# Designing a minibinder for acyl-coenzyme A thioesterase 13

The target is acyl-coenzyme A thioesterase 13 from Petrosaviidae.

Target sequence: MAKLTGRGSNGGATNEALREWRHHGSKLYDAFTVSGLRVDAIQPGRVLCSFTIPPRLTNASSKRMHGGAVASLVDLVGSAVFFAGGSPKTGVTVEITVSYLDAAHANEEIEIEARVLGIGETTGCVTVEVRRKGTGEVLAHGRITKYLAVSSKL

Starting binder: HVKTVDYRFDLSDPIQRKFLEELLRIIEKIYEKYGDSEDTEDFSNFLLYSLAYALAIGDIDEAKEVIEYAKEFA

The two are predicted to dock like this:
């Protein structure tokens, strides 16, 4: 029983909207926020972001960034690249897979780079690479497949 | 070793089904309390990804912690 979850977290048509989408002052925002996500580059089929890992997104004892928080970033940045790749809207995610190679820790700066693999009429696929910014070490690699039934277009 | 997580729930697995059903009930209460907003959606997705991660690595204690954390907001 799959639910249609066609709402990506990208709402913006601009770099500023992408950079600012987390500026709500609520208890939920304080619990989970990607405030401080910065867009470093937007090119056709490519988005590059930087993020300094706040302690609230890490395990208290190990200081490792939660795997679910990494997946949340992969989804956010990966969805944005569908827009940058010429899709007028993100579709419904039908598959997200993340391979975790190493941990990121509190207060580290990471890069998140999304690239389009292909966009067809009904299906699109992107990859997302999460790296430690200082060394370029790959920490995680994600793949997102979307069904591209743009809501108002049909 | 590389750990690969497919972010989907295996509904044929009764353990995963039980956890997902409980989290969805809590998320419904979170929506009732905070409304249907970007903050609510983003937090709910974070909870779902966190549960899926815990279940994929077989860490049932972590899955329970996700549930208990979610309850703090319902």
């Amino acid at each position: 029983m799959a639910k249609l979850t066609g709402r990506g977290s990208n709402g913006g048509a601009t770099n500023e909207a992408l950079r600012e989408w987390r500026h709500h002052g609520s208890k939920l925002y304080d619990a989970f926020t990607v405030s401080g996500l910065r867009v470093d580059a937007i090119q056709p089929g490519r988005v590059l972001c930087s993020f300094t890992i706040p302690p609230r997104l890490t395990n208290a004892s190990s200081k490792r960034m939660h795997g679910g928080a990494v997946a949340s970033l992969v989804d956010l940045v990966g969805s944005a690249v569908f827009f940058a790749g010429g899709s007028p809207k993100t579709g419904v995610t039908v598959e997200i897979t993340v391979s975790y190679l190493d941990a990121a820790h509190a207060n580290e700066e990471i890069e998140i780079e999304a690239r389009v693999l292909g966009i067809g009429e009904t299906t699109g696929c992107v990859t997302v690479e999460v790296r430690r910014k200082g060394t370029g070490e790959v920490l995680a690699h994600g793949r997102i497949t979307k069904y591209l039934a743009v809501s108002s277009k049909l | 070793h590389v750990k690969t997580v497919d972010y989907r729930f295996d509904l044929s697995d009764p353990i995963q089904r039980k956890f997902l059903e409980e989290l969805l009930r809590i998320i419904e209460k979170i929506y009732e309390k905070y409304g249907d907003s970007e903050d609510t959606e983003d937090f709910s997705n974070f909870l779902l990804y966190s549960l899926a991660y815990a279940l994929a690595i077989g860490d049932i204690d972590e899955a329970k912690e996700v549930i208990e954390y979610a309850k703090e907001f319902a």

All structures and changes in binding described here come from computational prediction, not from measurement.

## I30F/Y69R

This variant is predicted to diminish binding, so the starting design remains the baseline. I30, in the binder's first helix, packs against target L28, whereas the larger phenylalanine finds no steady partner. In the third helix, position 69 trades a light touch on target A31 for one on H66. Losing the L28 contact may matter, but the two changes are not separated.

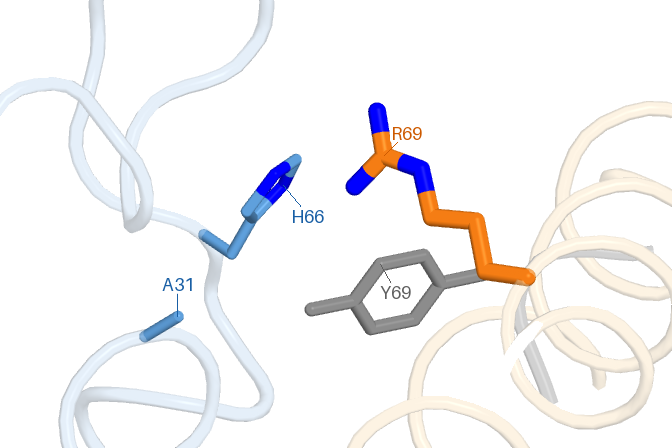
Y69R near target A31 and H66, with the old side chain in gray, the new one in orange and target residues in blue. Each close-up shows one of several predicted models, with close polar atoms joined by dashes; a bond that most other predictions lack is treated as absent in the text.

## F43R

F43R is predicted to diminish binding and is dropped. From the binder's second helix, F43 covers target L28, A31 and F32. Arginine keeps only F32, and binder Y34 and F73 also lose contacts on this patch. A flexible, charged side chain is probably a poor substitute for a ring on such a nonpolar surface.

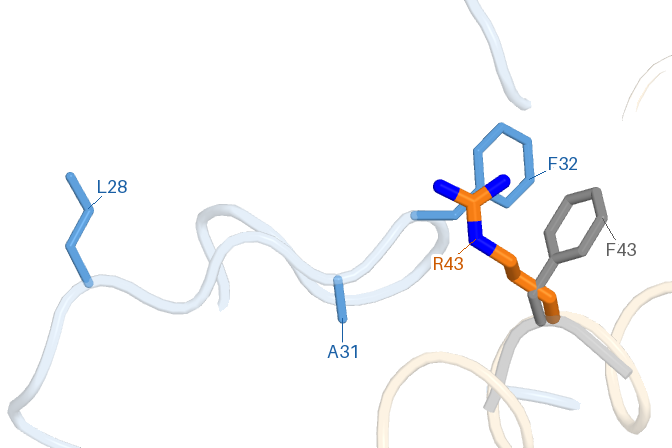
F43R with target L28, A31 and F32.

## Y7F/F46Y

Together these changes are predicted to boost binding, and they form the new baseline. Position 7, just past the binder's strand, keeps its packing on target A71, I96 and V98 and its backbone hydrogen bond to I96. Without the hydroxyl, it packs against target Y100 instead of hydrogen bonding to it, which may suit this largely nonpolar site.

In the second helix, Y46 stays on target G68 and A69 and exchanges F32 for L57, although the F32 contact returns in later models. Either change could account for the gain.

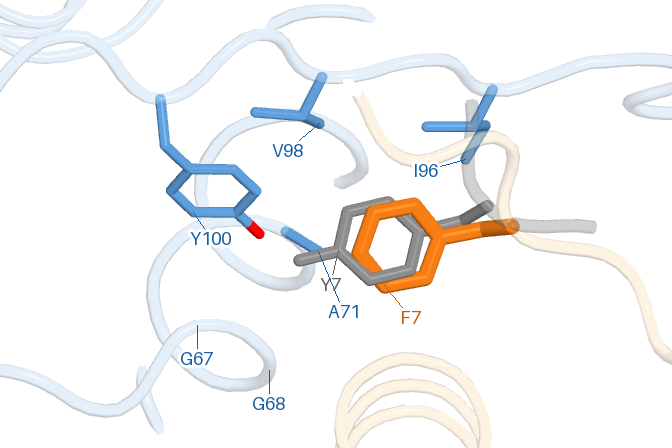
Y7F among target A71, I96, V98 and Y100.

## D6S/F7I/Y53M

A sharp fall in binding is predicted, and the baseline stays. The binder shifts on the target. I7 holds none of the ring's contacts, and the backbone hydrogen bond to target I96 now comes from S6. M53, in the second helix, keeps target G67 and Y100 and adds A103, but binder T4, V5 and Y49 each lose packing. The ring at position 7 may anchor the pose, though three simultaneous changes leave this uncertain.

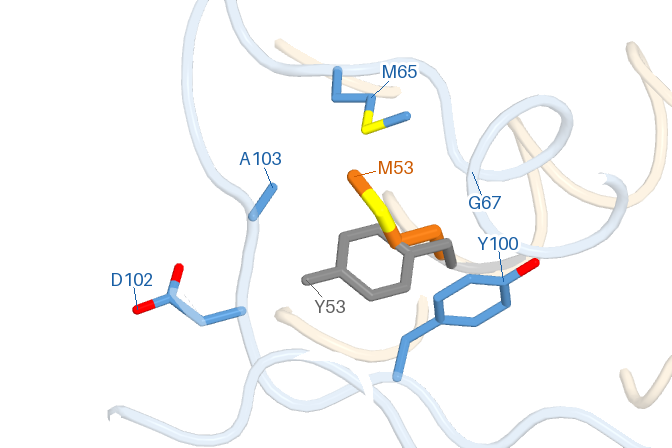
Y53M near target G67, Y100 and A103, with the old binder laid onto the new pose.

## K3N/E38V/Y69K

This combination is expected to diminish binding and is set aside. In the binder's strand, N3 keeps the backbone hydrogen bond to target Y100. V38 only grazes target W21, and position 69 has no steady contact before or after. The contacts offer little explanation, although asparagine generally favors strands less than lysine does.

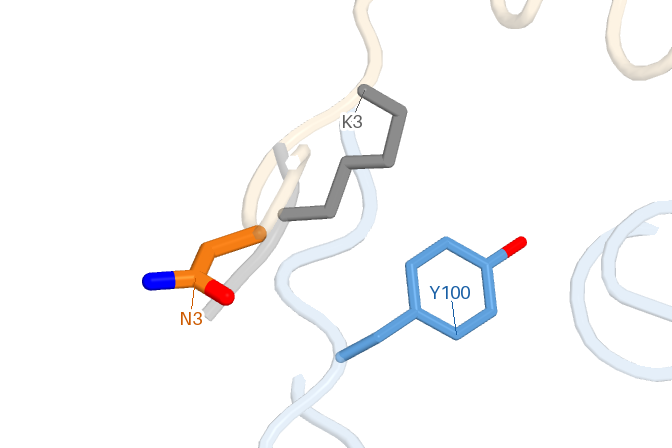
K3N beside target Y100.

## K3I

Predicted binding gets a boost, and K3I joins the baseline. The backbone hydrogen bond to target Y100 is unchanged, and elsewhere binder I30 regains its packing on target L28. Isoleucine branches at its beta carbon and favors an extended backbone, so it may steady the strand that pairs with the target.

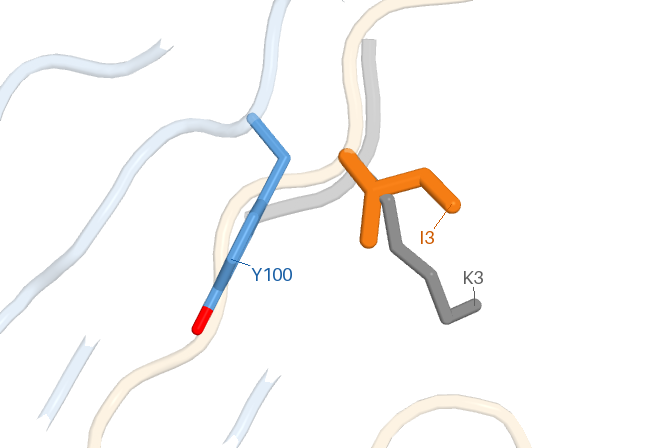
K3I beside target Y100.

## E41Y

The prediction for E41Y is diminished binding, so the baseline keeps its glutamate. E41, in the second helix, has no steady partner, while tyrosine reaches target M1 and L154. These are the two ends of the target chain, which are often mobile and may offer little useful grip.

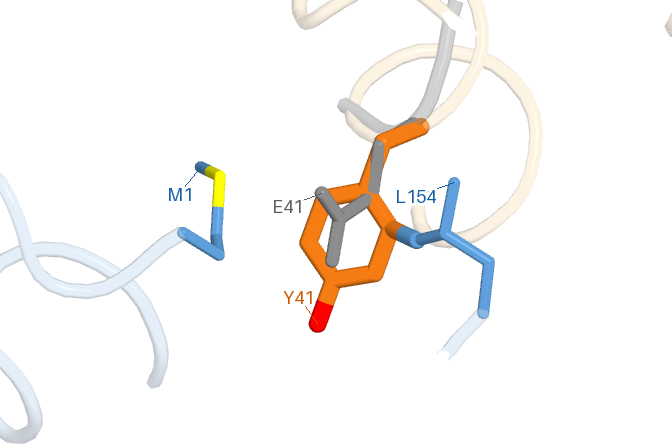
E41Y with target M1 and L154.

## I3E

I3E is predicted to diminish binding greatly and is not kept. The backbone hydrogen bond to target Y100 survives, so the contacts do not explain the loss. Glutamate favors strands less than isoleucine and brings a negative charge. Since lysine fared only moderately worse than isoleucine, the sign of the charge may matter too.

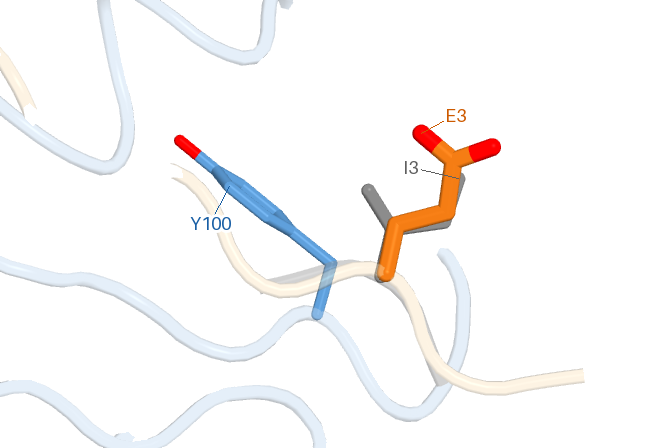
I3E beside target Y100.

## Y46W/Y49F

These second-helix changes are predicted to diminish binding, leaving the baseline as it is. W46 keeps target F32 and A69 but loses G68. F49 preserves the packing on target G68, A71, S72, D75 and I96, yet has no hydroxyl to hydrogen bond with D75. Leaving that carboxylate without its partner is a plausible cost, as is a poorer fit of the bulky tryptophan.

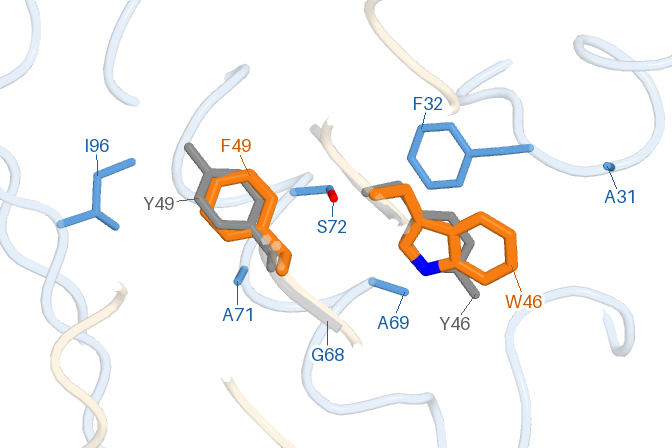
Y46W/Y49F with target F32, G68, A69, A71, S72 and I96.

## S37P

Predicted binding is essentially unchanged, and S37P is not adopted. Neither residue makes steady contact with the target from this binder loop, which appears to tolerate proline's restricted backbone.

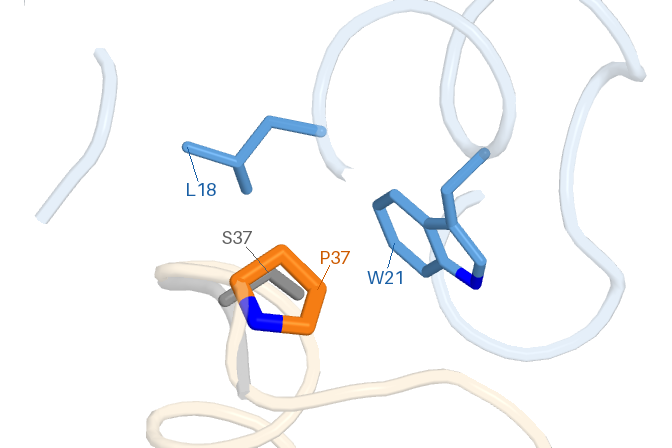
S37P with target L18 and W21.

## V2Y/Y34I/S50Y

This variant is expected to diminish binding severely, and the baseline holds. Near the binder's N-terminus, Y2 packs on target L101 as valine did. In the first helix, I34 merely brushes target L28, where tyrosine packed on both G25 and L28. In the second, S50 only skims target G68, while Y50 presses against F32, H66, G68 and A69.

Meanwhile binder I30, D42 and F43 lose contacts with target L28, F32 and A31, respectively. The new ring at 50 may wedge the helices away from this patch, or the missing ring at 34 may loosen their hold.

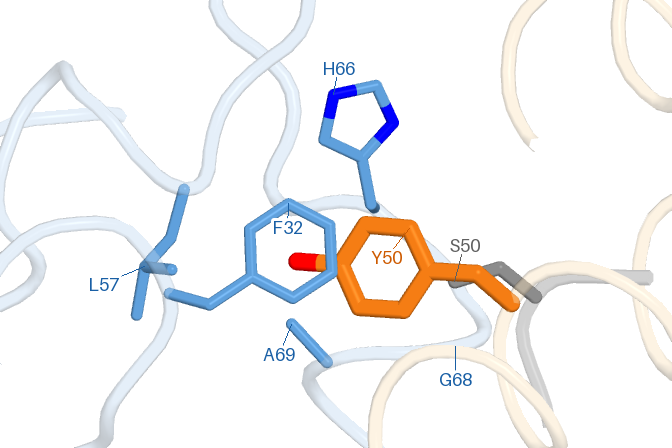
S50Y among target F32, H66, G68 and A69.

## K18R/E41Y/A52R

The three changes are predicted to boost binding and are all carried into the baseline. None of these positions, in the binder's first two helices, contacts the target steadily before or after, and binder D6 loses its hydrogen bond to target T97. The contacts therefore do not explain the gain, which might reflect the binder's own fold or its more positive charge. E41Y was unfavorable alone, so its effect either depends on context or is outweighed here.

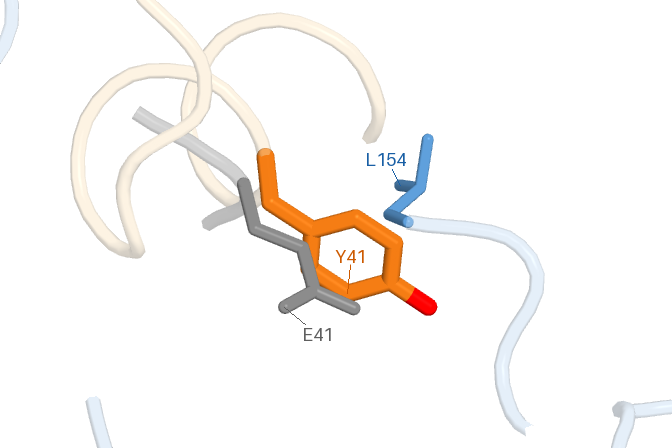
E41Y with target L154.

## V2P/I30Y/D39L

Binding is predicted to stay about level, so the baseline is retained. P2 remains only lightly in touch with the target. Y30 loses the contact with target L28, as F30 did, and binder T40 loses it too. In the second helix, L39 keeps target Y29 and adds W21. Gains and losses may cancel.

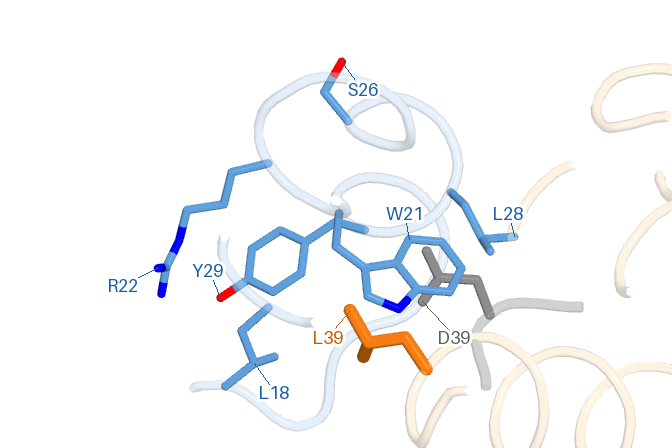
D39L near target W21 and Y29.

## V5L/D13N

Diminished binding is predicted for this pair, which is left behind. L5 retains the backbone hydrogen bond to target V98 and the packing on Y100, but binder F7 loses its backbone bond to target I96. Loop position 13 has no steady target contact either way. Leucine lacks valine's beta branch and may hold the strand less well, though D13N could also contribute.

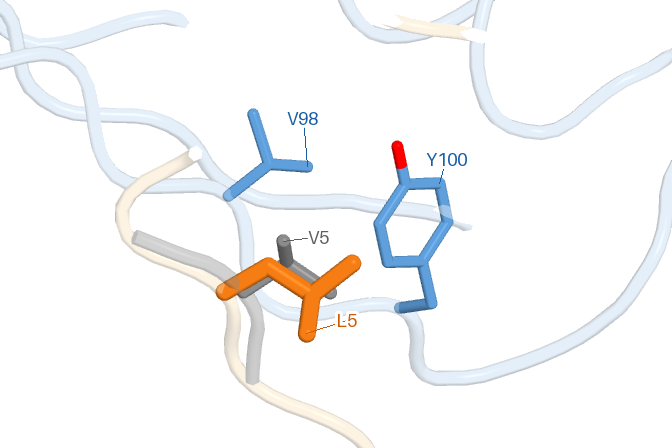
V5L with target V98 and Y100.

## I3K/Y69W

This variant is predicted to diminish binding and does not replace the baseline. W69 packs on target A31, which tyrosine only grazed, and K3 keeps the backbone bond to target Y100. The loss agrees with the earlier advantage of isoleucine over lysine, while the effect of tryptophan alone is unknown.

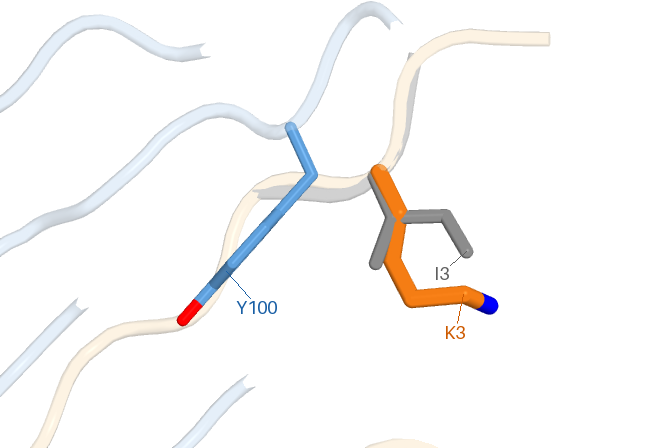
I3K beside target Y100.

## Y53F/E62Q

Here too the changes are expected to diminish binding, and neither is kept. F53 packs on target G67 and Y100 just as tyrosine does. In the third helix, Q62 gives up glutamate's faint contact with target H66. These small differences do not reveal whether the lost hydroxyl or the lost charge matters more.

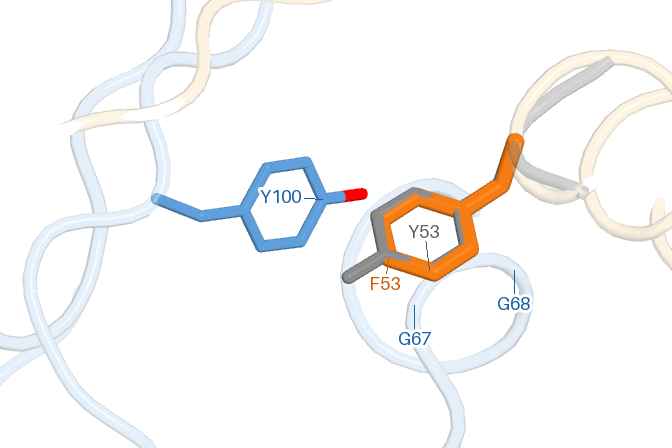
Y53F with target G67, G68 and Y100.

## D6R

D6R leaves predicted binding about the same and is not adopted. In the binder's strand, D6 sits near the like-charged target E95, and arginine turns this pairing into a salt bridge. Salt bridges exposed to water often contribute little, which may be the case here.

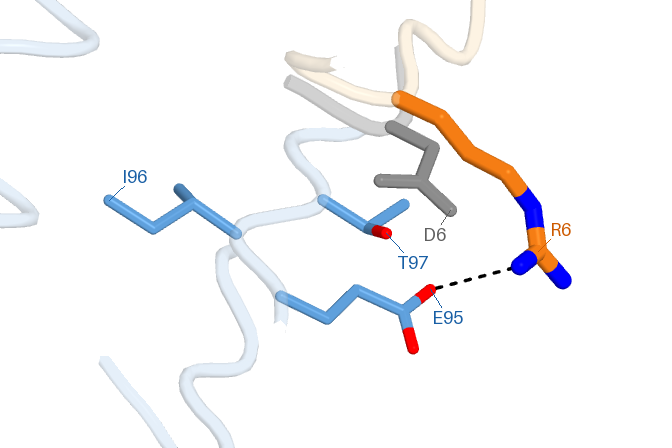
D6R with target E95, I96 and T97.

## The resulting design

The best design carries K3I, Y7F, K18R, E41Y, F46Y and A52R. It is predicted to bind far better than the start, with a confidently modelled interface.

Final binder: HVITVDFRFDLSDPIQRRFLEELLRIIEKIYEKYGDSEDTYDFSNYLLYSLRYALAIGDIDEAKEVIEYAKEFA

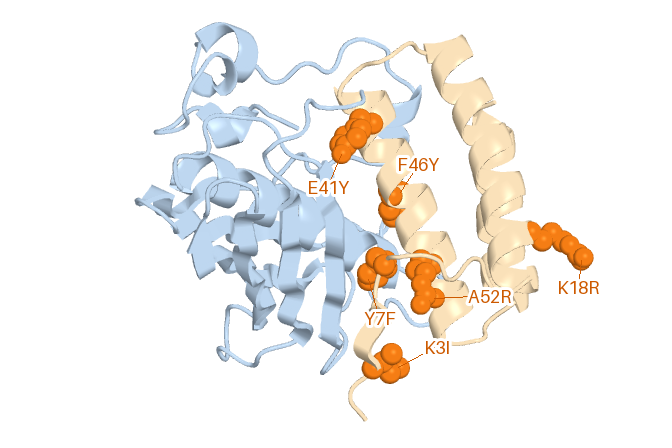
The final complex, with the target in pale blue, the binder in pale orange and side chains that differ from the start as orange spheres.

## What the predictions favor

Along the target strand from I96 to Y100, the predictions favor backbone pairing through binder positions 3, 5 and 7, with T4 hydrogen bonding to target S99. Beta-branched I3 and V5 suit this stretch, followed by a ring at 7 that packs on target A71, I96, V98 and Y100.

On the target patch of L28, A31 and F32, they favor hydrophobic cover from binder F43, supported by I30, Y34 and F73. Along the target helix from G67 to D75, they favor tyrosines at binder positions 46, 49 and 53, with Y49 hydrogen bonding to D75. Most of these preferences rest on combined changes and are tentative.

The clearest things to avoid are glutamate at binder position 3 and arginine at 43. Removing the ring at 7 or 34, or adding bulk at 50, also accompanies large predicted losses. Extra contacts, including a salt bridge to target E95, do not by themselves ensure better predicted binding.